# Editing a minibinder against bacterial mannose-6-phosphate isomerase

The surface covered on this bacterial mannose-6-phosphate isomerase was a patch of strands and loops, rich in glutamate and histidine, along with a tryptophan-bearing stretch near the N-terminus. The binder was a 70-residue protein with three helices. All structures and binding outcomes described here are computed predictions, and none comes from an experiment.

Target sequence: MIRWEAALPLPWPCGDLHRATCERSLLLPAGCHRIRSGERWSSVSESQNDKVNLAEKLQQFTECWSPRIVGELNGQHVKLAKLEGEFVWHHHEREDELFLVLQGHLSIHLRDRIVELDEGEFFIVPRGVEHKPVTEAETHVLLLEPTSTLNTGNVRNDRTVDVPRRL

Starting binder: QLSGEEAEARFAARLARLEALRPEYSKESLQKALQRDMKYFLKEGGDNITGEQLQRAENAAQAFYNKYIQ

This is the structural model for those sequences.
């Protein structure tokens, strides 16, 4: 069976698709644990001060566009979310928002450009900046943002999560 | 892995979404998104993709490329 890359003209980078299908070892088997998570969790506001395993938390929910709180520090939530498809254009008047890609690919559409994030990359959307997250397949992200942040920002719709669940 | 039919249906849906979102993309970003759509098709269907399903997906991707990127 001829592979897709071999059948198409050269505007397709052959290496990227072949690397994605043939080099599964480049995917991190332990995933997000390469981030120095222990050093970043020194602040405590809960009844038990322990590490958080992101892979274990991600297995506890399946809903897309429905963030889960997994930690809190300095007036900010650490959240996990599963993203698939297209969100809505929105902004956060008073909150900056960090998106860190744990698994998959995230395209953050801004009005003047697209910020593309692969695993292990992050981008901070400044307050007041209109944006729309877009993914082609289920993508897992960590969010860092003030506890006041509404996921749909200045917009209310059927995807608004007023009170995210804690895990 | 998905069946070849399920992988093909998801690919078609992704391509339709990309077409609808097209005005938001530069040609470079559009090409990258198209490549990711094909990558997800191949990964999700794996060995369950038939030669005819693969050919249809390749033809659709090529038509999209010719129409909007080339």
């Amino acid at each position: 069976m001829i592979r897709w890359e071999a059948a198409l003209p050269l505007p397709w980078p052959c290496g990227d698709l072949h690397r994605a299908t043939c080099e599964r070892s480049l995917l991190l088997p332990a995933g997000c644990h390469r981030i120095r998570s222990g050093e970043r969790w020194s602040s405590v506001s809960e009844s038990q001060n322990d590490k958080v395993n992101l892979a274990e938390k991600l297995q506890q929910f399946t809903e897309c566009w429905s963030p889960r709180i997994v930690g809190e520090l300095n007036g900010q939530h650490v959240k996990l979310a599963k993203l698939e498809g297209e969100f809505v254009w929105h902004h956060h008047e008073r909150e900056d928002e960090l998106f860190l890609v744990l698994q998959g690919h995230l395209s953050i559409h801004l009005r003047d450009r697209i910020v593309e994030l692969d695993e292990g990359e992050f981008f901070i959307v400044p307050r007041g900046v209109e944006h729309k997250p877009v993914t082609e397949a289920e993508t897992h992200v960590l969010l860092l943002e003030p506890t006041s942040t509404l996921n749909t920002g200045n917009v209310r719709n059927d995807r608004t999560v007023d009170v995210p669940r804690r895990l | 892995q998905l069946s070849g039919e399920e992988a093909e249906a998801r690919f078609a849906a992704r391509l339709a979404r990309l077409e609808a979102l097209r005005p938001e993309y530069s040609k470079e970003s559009l090409q990258k998104a198209l490549q990711r759509d094909m990558k997800y098709f191949l990964k999700e269907g794996g060995d369950n993709i038939t030669g005819e399903q693969l050919q249809r997906a390749e033809n659709a991707a090529q038509a999209f490329y010719n129409k909007y990127i080339q």

Each design was made from the current lead, initially the starting binder, and compared with it.

## Design 1: Q31T

Q31T ranked far worse. The binder's Gln31, in helix 2, had no steady target contact, yet with threonine the complex could not be modelled reliably. No lost contact explained this, although β-branched threonine generally suits a helix less well than glutamine.

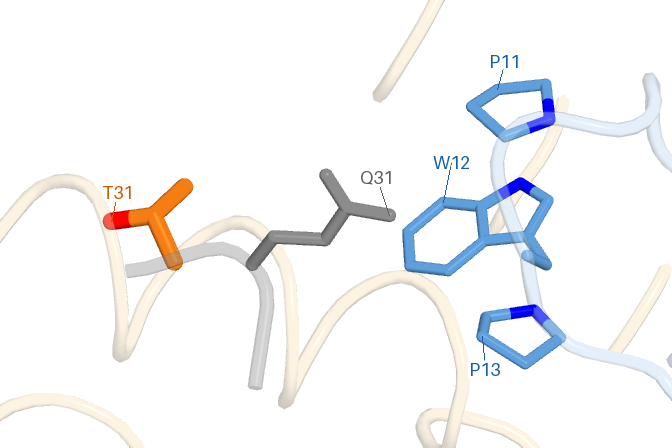
Q31T overlaid on the earlier pose near target Pro11, Trp12 and Pro13, with the old side chain gray, the new one orange and target residues blue. Here and below, any dashes link polar atoms that lie close in one sampled model; the discussion ignores those that don't recur across predictions.

## Design 2: L21M and R36L

Together, L21M and R36L were predicted to bind far worse. In helix 1, the binder's Leu21 had rested against target Glu86. In helix 2, Arg36 had hydrogen-bonded to target His105 and Ser107 and formed salt bridges with Glu116 and Glu136. The variant had no dependable pose. Leucine cannot supply those polar interactions, making R36L a plausible cause, but the edits were not separated.

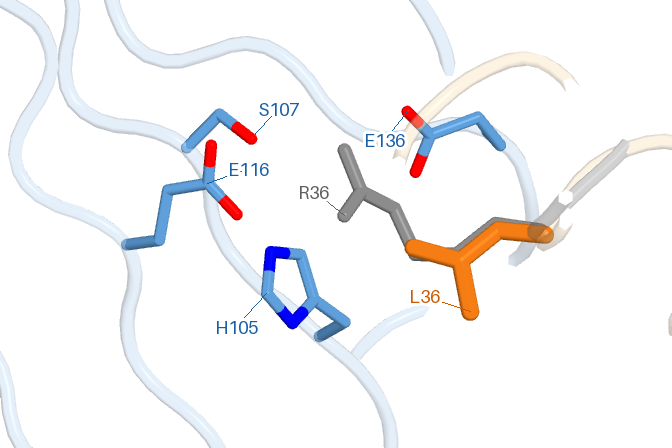
R36L overlaid on the earlier pose beside target His105, Ser107, Glu116 and Glu136.

## Design 3: E58F

E58F was expected to reduce affinity sharply. The binder's Glu58, in helix 3, had packed against target Trp4. Aromatic rings often pair well, but phenylalanine left the binder's placement uncertain, perhaps because the ring was too bulky here.

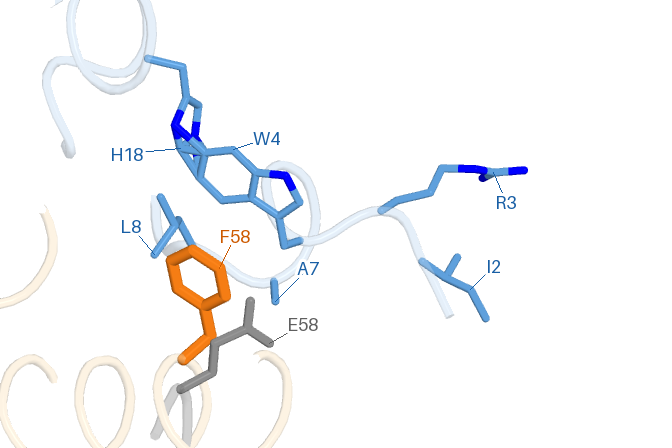
E58F with target residues including Trp4, Ala7 and Leu8.

## Design 4: Q53E

Q53E ranked better and became the current lead. Neither glutamine nor glutamate at this helix 3 position touched the target steadily. Elsewhere, the binder's Arg17 lost its hydrogen bond to the backbone of target Glu136, and Glu58 eased away from target Trp4. The contacts did not account for the gain.

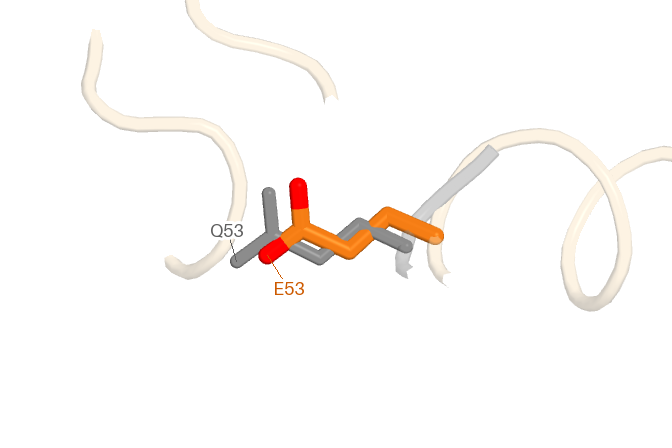
Q53E, with no target residue close enough to draw.

## Design 5: S29Q and N59D

The pairing of S29Q with N59D ranked far below the current lead. The binder's Ser29, in helix 2, had only grazed target Ile114 and Glu116, while Asn59 in helix 3 had no lasting contact. No reliable binding arrangement emerged, and this design alone could not distinguish the edits' effects.

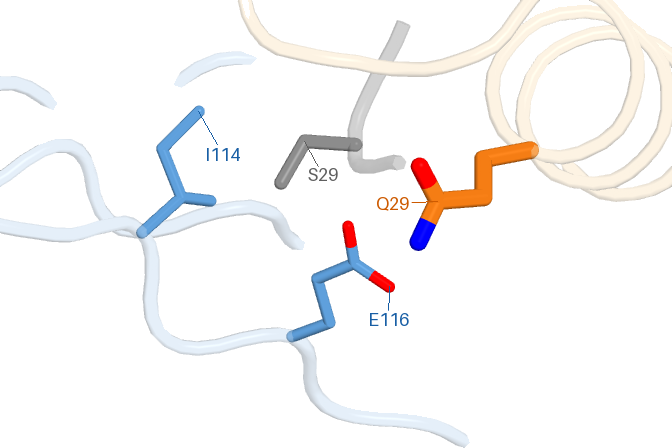
S29Q overlaid on the earlier pose near target Ile114 and Glu116.

## Design 6: S29Q

On its own, S29Q was also predicted to bind far worse. The pose was again unresolved, so this edit was sufficient for a large loss without N59D. Serine's light touch on target Ile114 and Glu116 may have reflected a gap too narrow for glutamine.

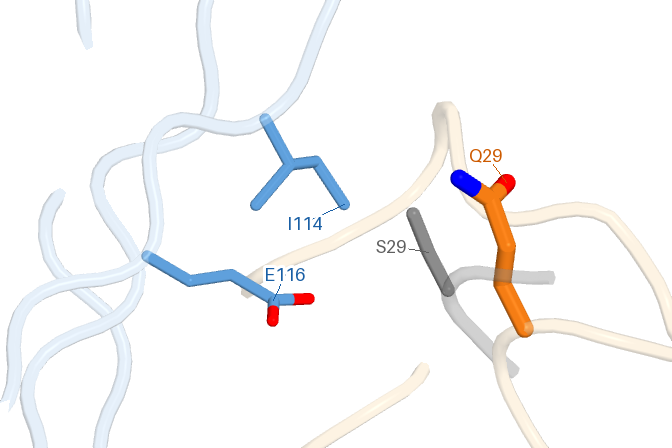
The single edit S29Q on the earlier pose, beside target Ile114 and Glu116.

## Design 7: R14L

R14L was expected to hurt binding. The binder's Arg14, in helix 1, had both packed on target Glu136 and hydrogen-bonded to its backbone; leucine kept only the packing. The pose shifted, and binder Arg10 picked up that backbone bond and a salt bridge to target Glu84, while binder Gln62 met target Trp4. These gains apparently did not make up for removing an arginine from beside an acidic loop.

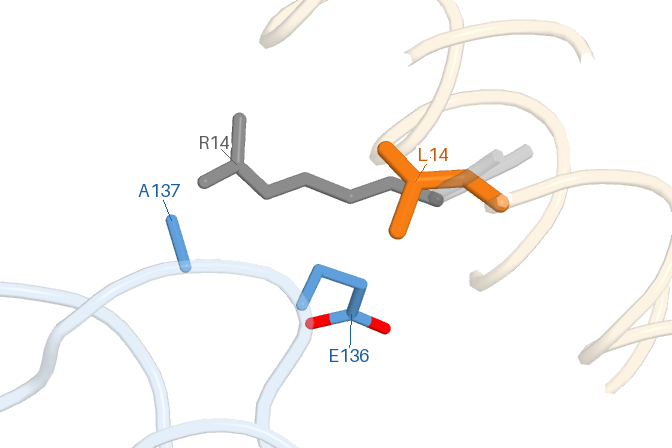
R14L next to target Glu136 and Ala137.

## Design 8: E44W

With E44W, predicted binding was far worse. The binder's Glu44, in helix 2, had merely brushed target Ala137, and the tryptophan variant could not be docked with confidence. So slight a contact explained little, though losing the charge or adding a large hydrophobic group could have mattered.

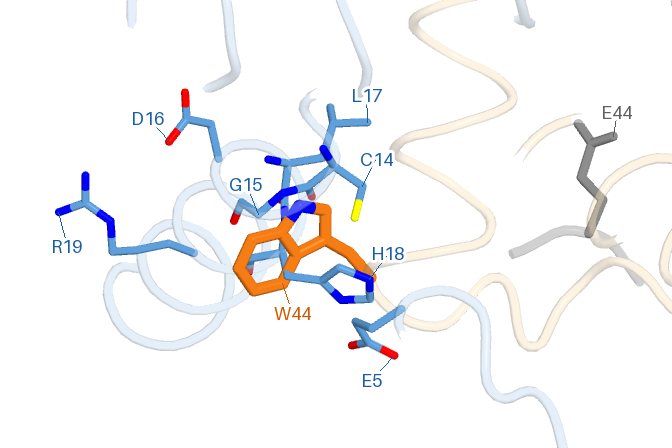
E44W overlaid on the earlier pose near target residues including Glu5, Asp16 and His18.

## Design 9: R22S and N59D

R22S combined with N59D ranked worse. Neither binder position, in helices 1 and 3 respectively, had steady target contacts before or after, but the pose moved. Both edits made the binder more negative, possibly a disadvantage against an acidic surface, although Q53E had done the same and ranked better. The cause remained unclear.

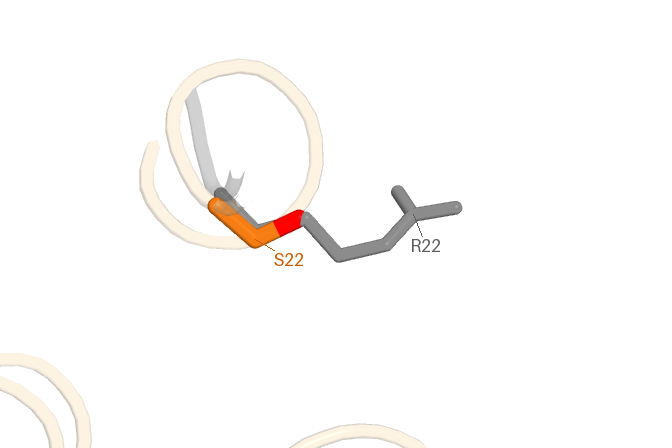
R22S, with no target residue within drawing range.

## Design 10: A61E

A large drop in affinity was expected from A61E. The binder's Ala61, in helix 3, had packed against target Trp12, and glutamate left no trustworthy pose. A longer, charged side chain probably fitted poorly where a methyl group had met the indole ring.

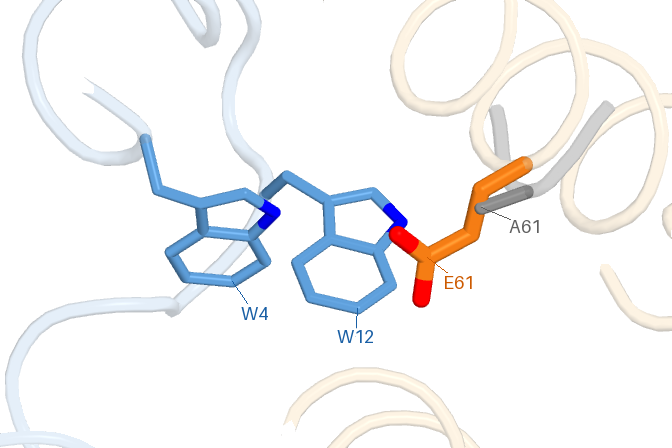
A61E overlaid on the earlier pose with target Trp4 and Trp12.

## Design 11: R36Q

R36Q ranked far worse. The binder's arginine had linked target His105, Ser107, Glu116 and Glu136, and with glutamine the model could not settle on a pose. Glutamine can hydrogen-bond but is shorter and uncharged. This suggested that the site needed arginine's reach and positive charge, consistent with the design containing R36L.

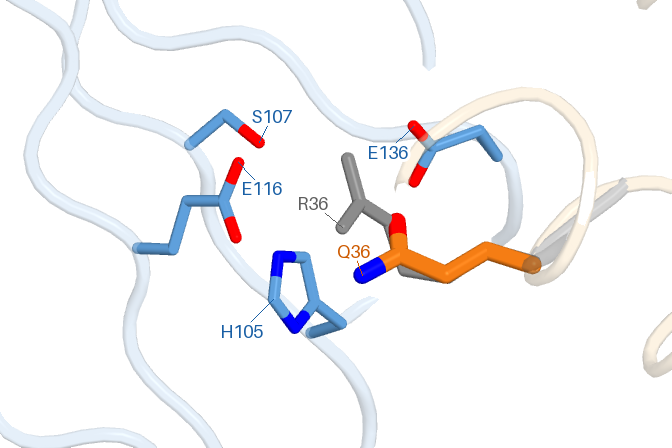
R36Q overlaid on the earlier pose among target His105, Ser107, Glu116 and Glu136.

## Design 12: E58D

E58D left predicted binding about the same and was not kept. In the current lead, binder Glu58 only skimmed target Trp4, Ala7 and Leu8. Aspartate packed on Trp4 in a shifted pose. The position thus seemed to accept a smaller side chain, unlike the bulky phenylalanine, without benefiting from it.

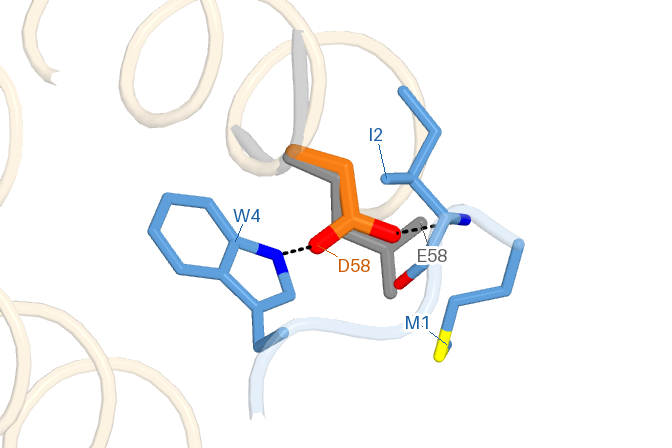
E58D near target Met1, Ile2 and Trp4, with the old binder overlaid on the new pose.

## Design 13: D37Y

D37Y was expected to hurt badly. The binder's Asp37, in helix 2, had sat close to the like charge of target Glu136. Tyrosine removed that charge, yet yielded no credible pose. Any relief from repulsion may have been outweighed by the difficulty of fitting a large ring.

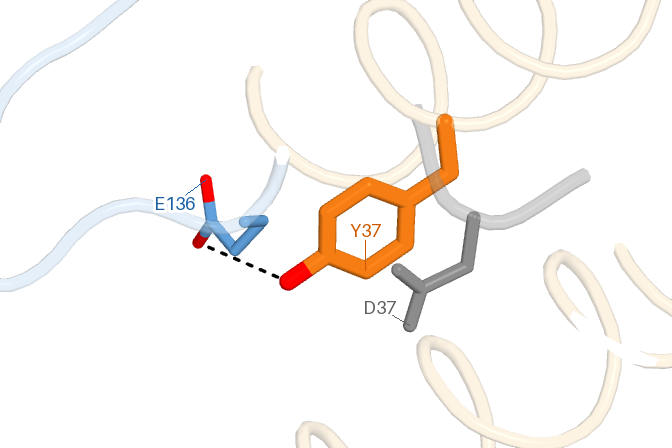
D37Y beside target Glu136.

## Design 14: L21Y and G46F

The design carrying L21Y and G46F was predicted to bind far worse. Binder Leu21 had lain against target Glu86, and Gly46, in a loop, had made glancing contact with target Ile2. The new complex was too uncertain to interpret. Either ring might have crowded the interface, and replacing glycine could also have strained the loop.

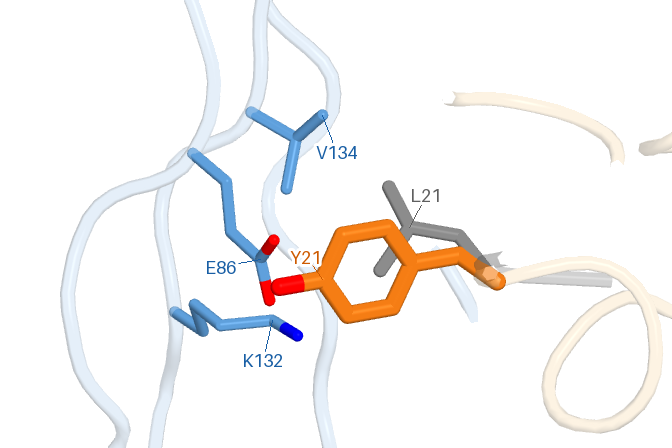
L21Y overlaid on the earlier pose near target Glu86, Lys132 and Val134.

## Design 15: L34N and Q35M

L34N with Q35M ranked far worse. Both original binder residues, in helix 2, had packed on target Trp12, and their replacements gave no well-defined pose. Trading leucine for polar asparagine plausibly weakened the hydrophobic contact, but a contribution from methionine could not be excluded.

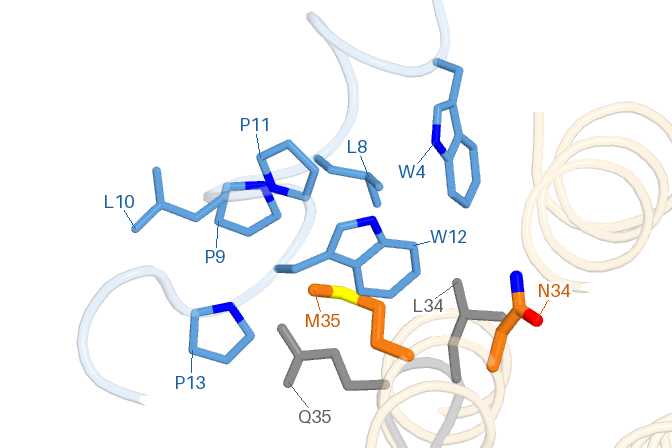
L34N and Q35M by target residues including Trp4, Pro11 and Trp12.

## Design 16: S26T and D37L

S26T and D37L together were expected to enhance affinity greatly, and this design became the current lead. Binder loop position 26 had no steady target contact with either residue. At position 37, leucine packed against target Glu136, replacing aspartate's like-charge encounter. As the pose shifted, binder Arg14 gained packing on target Ala137, while Arg36 lost its hydrogen bond to Ser107 and its packing on Glu136.

Leucine may have removed repulsion and covered the glutamate's aliphatic portion without tyrosine's bulk. Neither edit was tried alone, however, so the gain belonged to the pair.

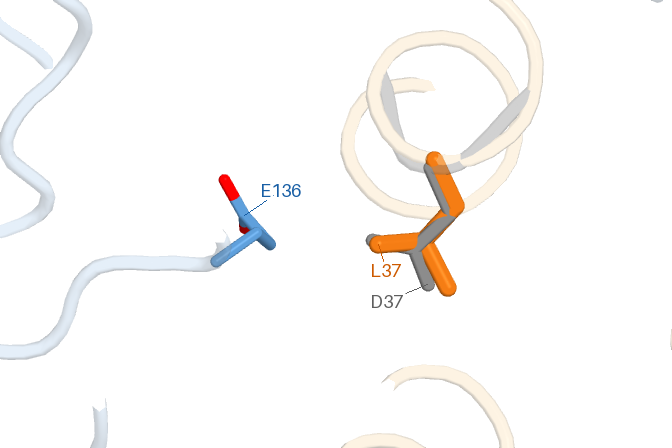
D37L beside target Glu136, with the old binder overlaid on the new pose.

## Design 17: E44I

E44I ranked far below the current lead. Binder Glu44 had lightly touched target Ala137, whereas isoleucine made no steady contact. The binder moved, and its Arg17 gained a salt bridge to target Glu84. However, binder Leu37 and Tyr40 stopped packing on target Glu136, and Arg14 came away from Ala137. Taken with E44W, this suggested that hydrophobic replacements here disturbed how the binder was seated.

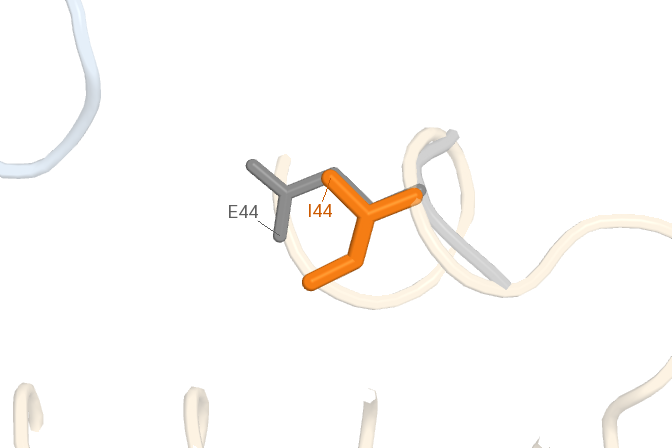
E44I with the old binder overlaid on the new pose and no target residue close enough to draw.

## Design 18: L42W and E58V

L42W with E58V ranked about level with the current lead and was not carried forward. Binder Leu42, in helix 2, had lacked steady target contact, while tryptophan reached target Pro11 and Trp12. Valine at position 58 packed on target Trp4, as glutamate had. The added packing brought no net predicted gain, though opposing effects of the edits remained possible.

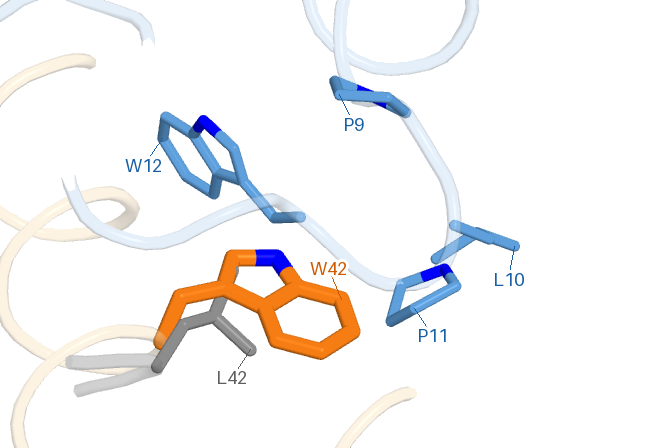
L42W near target Pro9, Leu10, Pro11 and Trp12.

## The best design

Design 16 was the best overall, carrying S26T, D37L and Q53E. It ranked far better than the starting binder, and its interface was predicted with confidence.

Final binder: QLSGEEAEARFAARLARLEALRPEYTKESLQKALQRLMKYFLKEGGDNITGEELQRAENAAQAFYNKYIQ

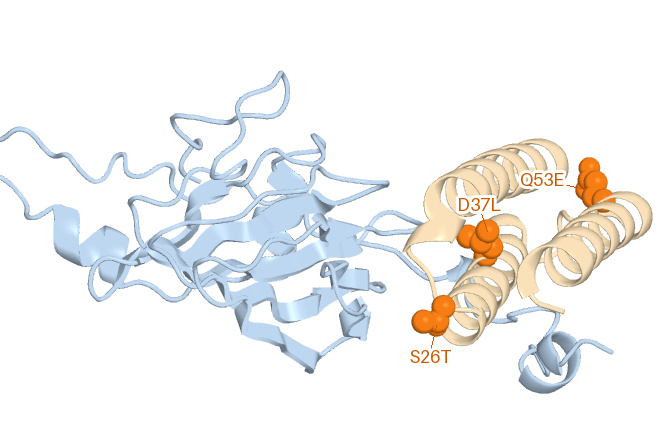
The final complex, with the target pale blue, the binder pale orange and side chains that differ from the start as orange spheres.

## What the predictions favored

The predictions favored arginines facing the target's acidic residues. In the final model, binder Arg36 bridged target Glu116 and Glu136 and hydrogen-bonded to His105. Binder Arg14 paired with target Glu84 and bonded to the Glu136 backbone. Beside Glu136, a medium-sized hydrophobic residue appeared to suit position 37, at least in combination with Thr26, and binder Tyr40 covered target Glu136 and Ala137.

Other binder residues extended the interface, though none was varied alone: Arg17 against target Gly85, Leu21 against Glu86, Tyr25 against His109 and Ile114, Glu24 bonding to His109 and Lys132, and Asp47 bonding to His18.

The modelling also favored small binder residues at 29 and 61, modest size at 58, and keeping Gln31, Glu44 and the Leu34–Gln35 pair. Glu53 was preferred for reasons the contacts did not reveal. The changes to avoid were removal of the interface arginines at 14 and 36, aromatic rings at 37 or 58, and hydrophobic replacements at 44.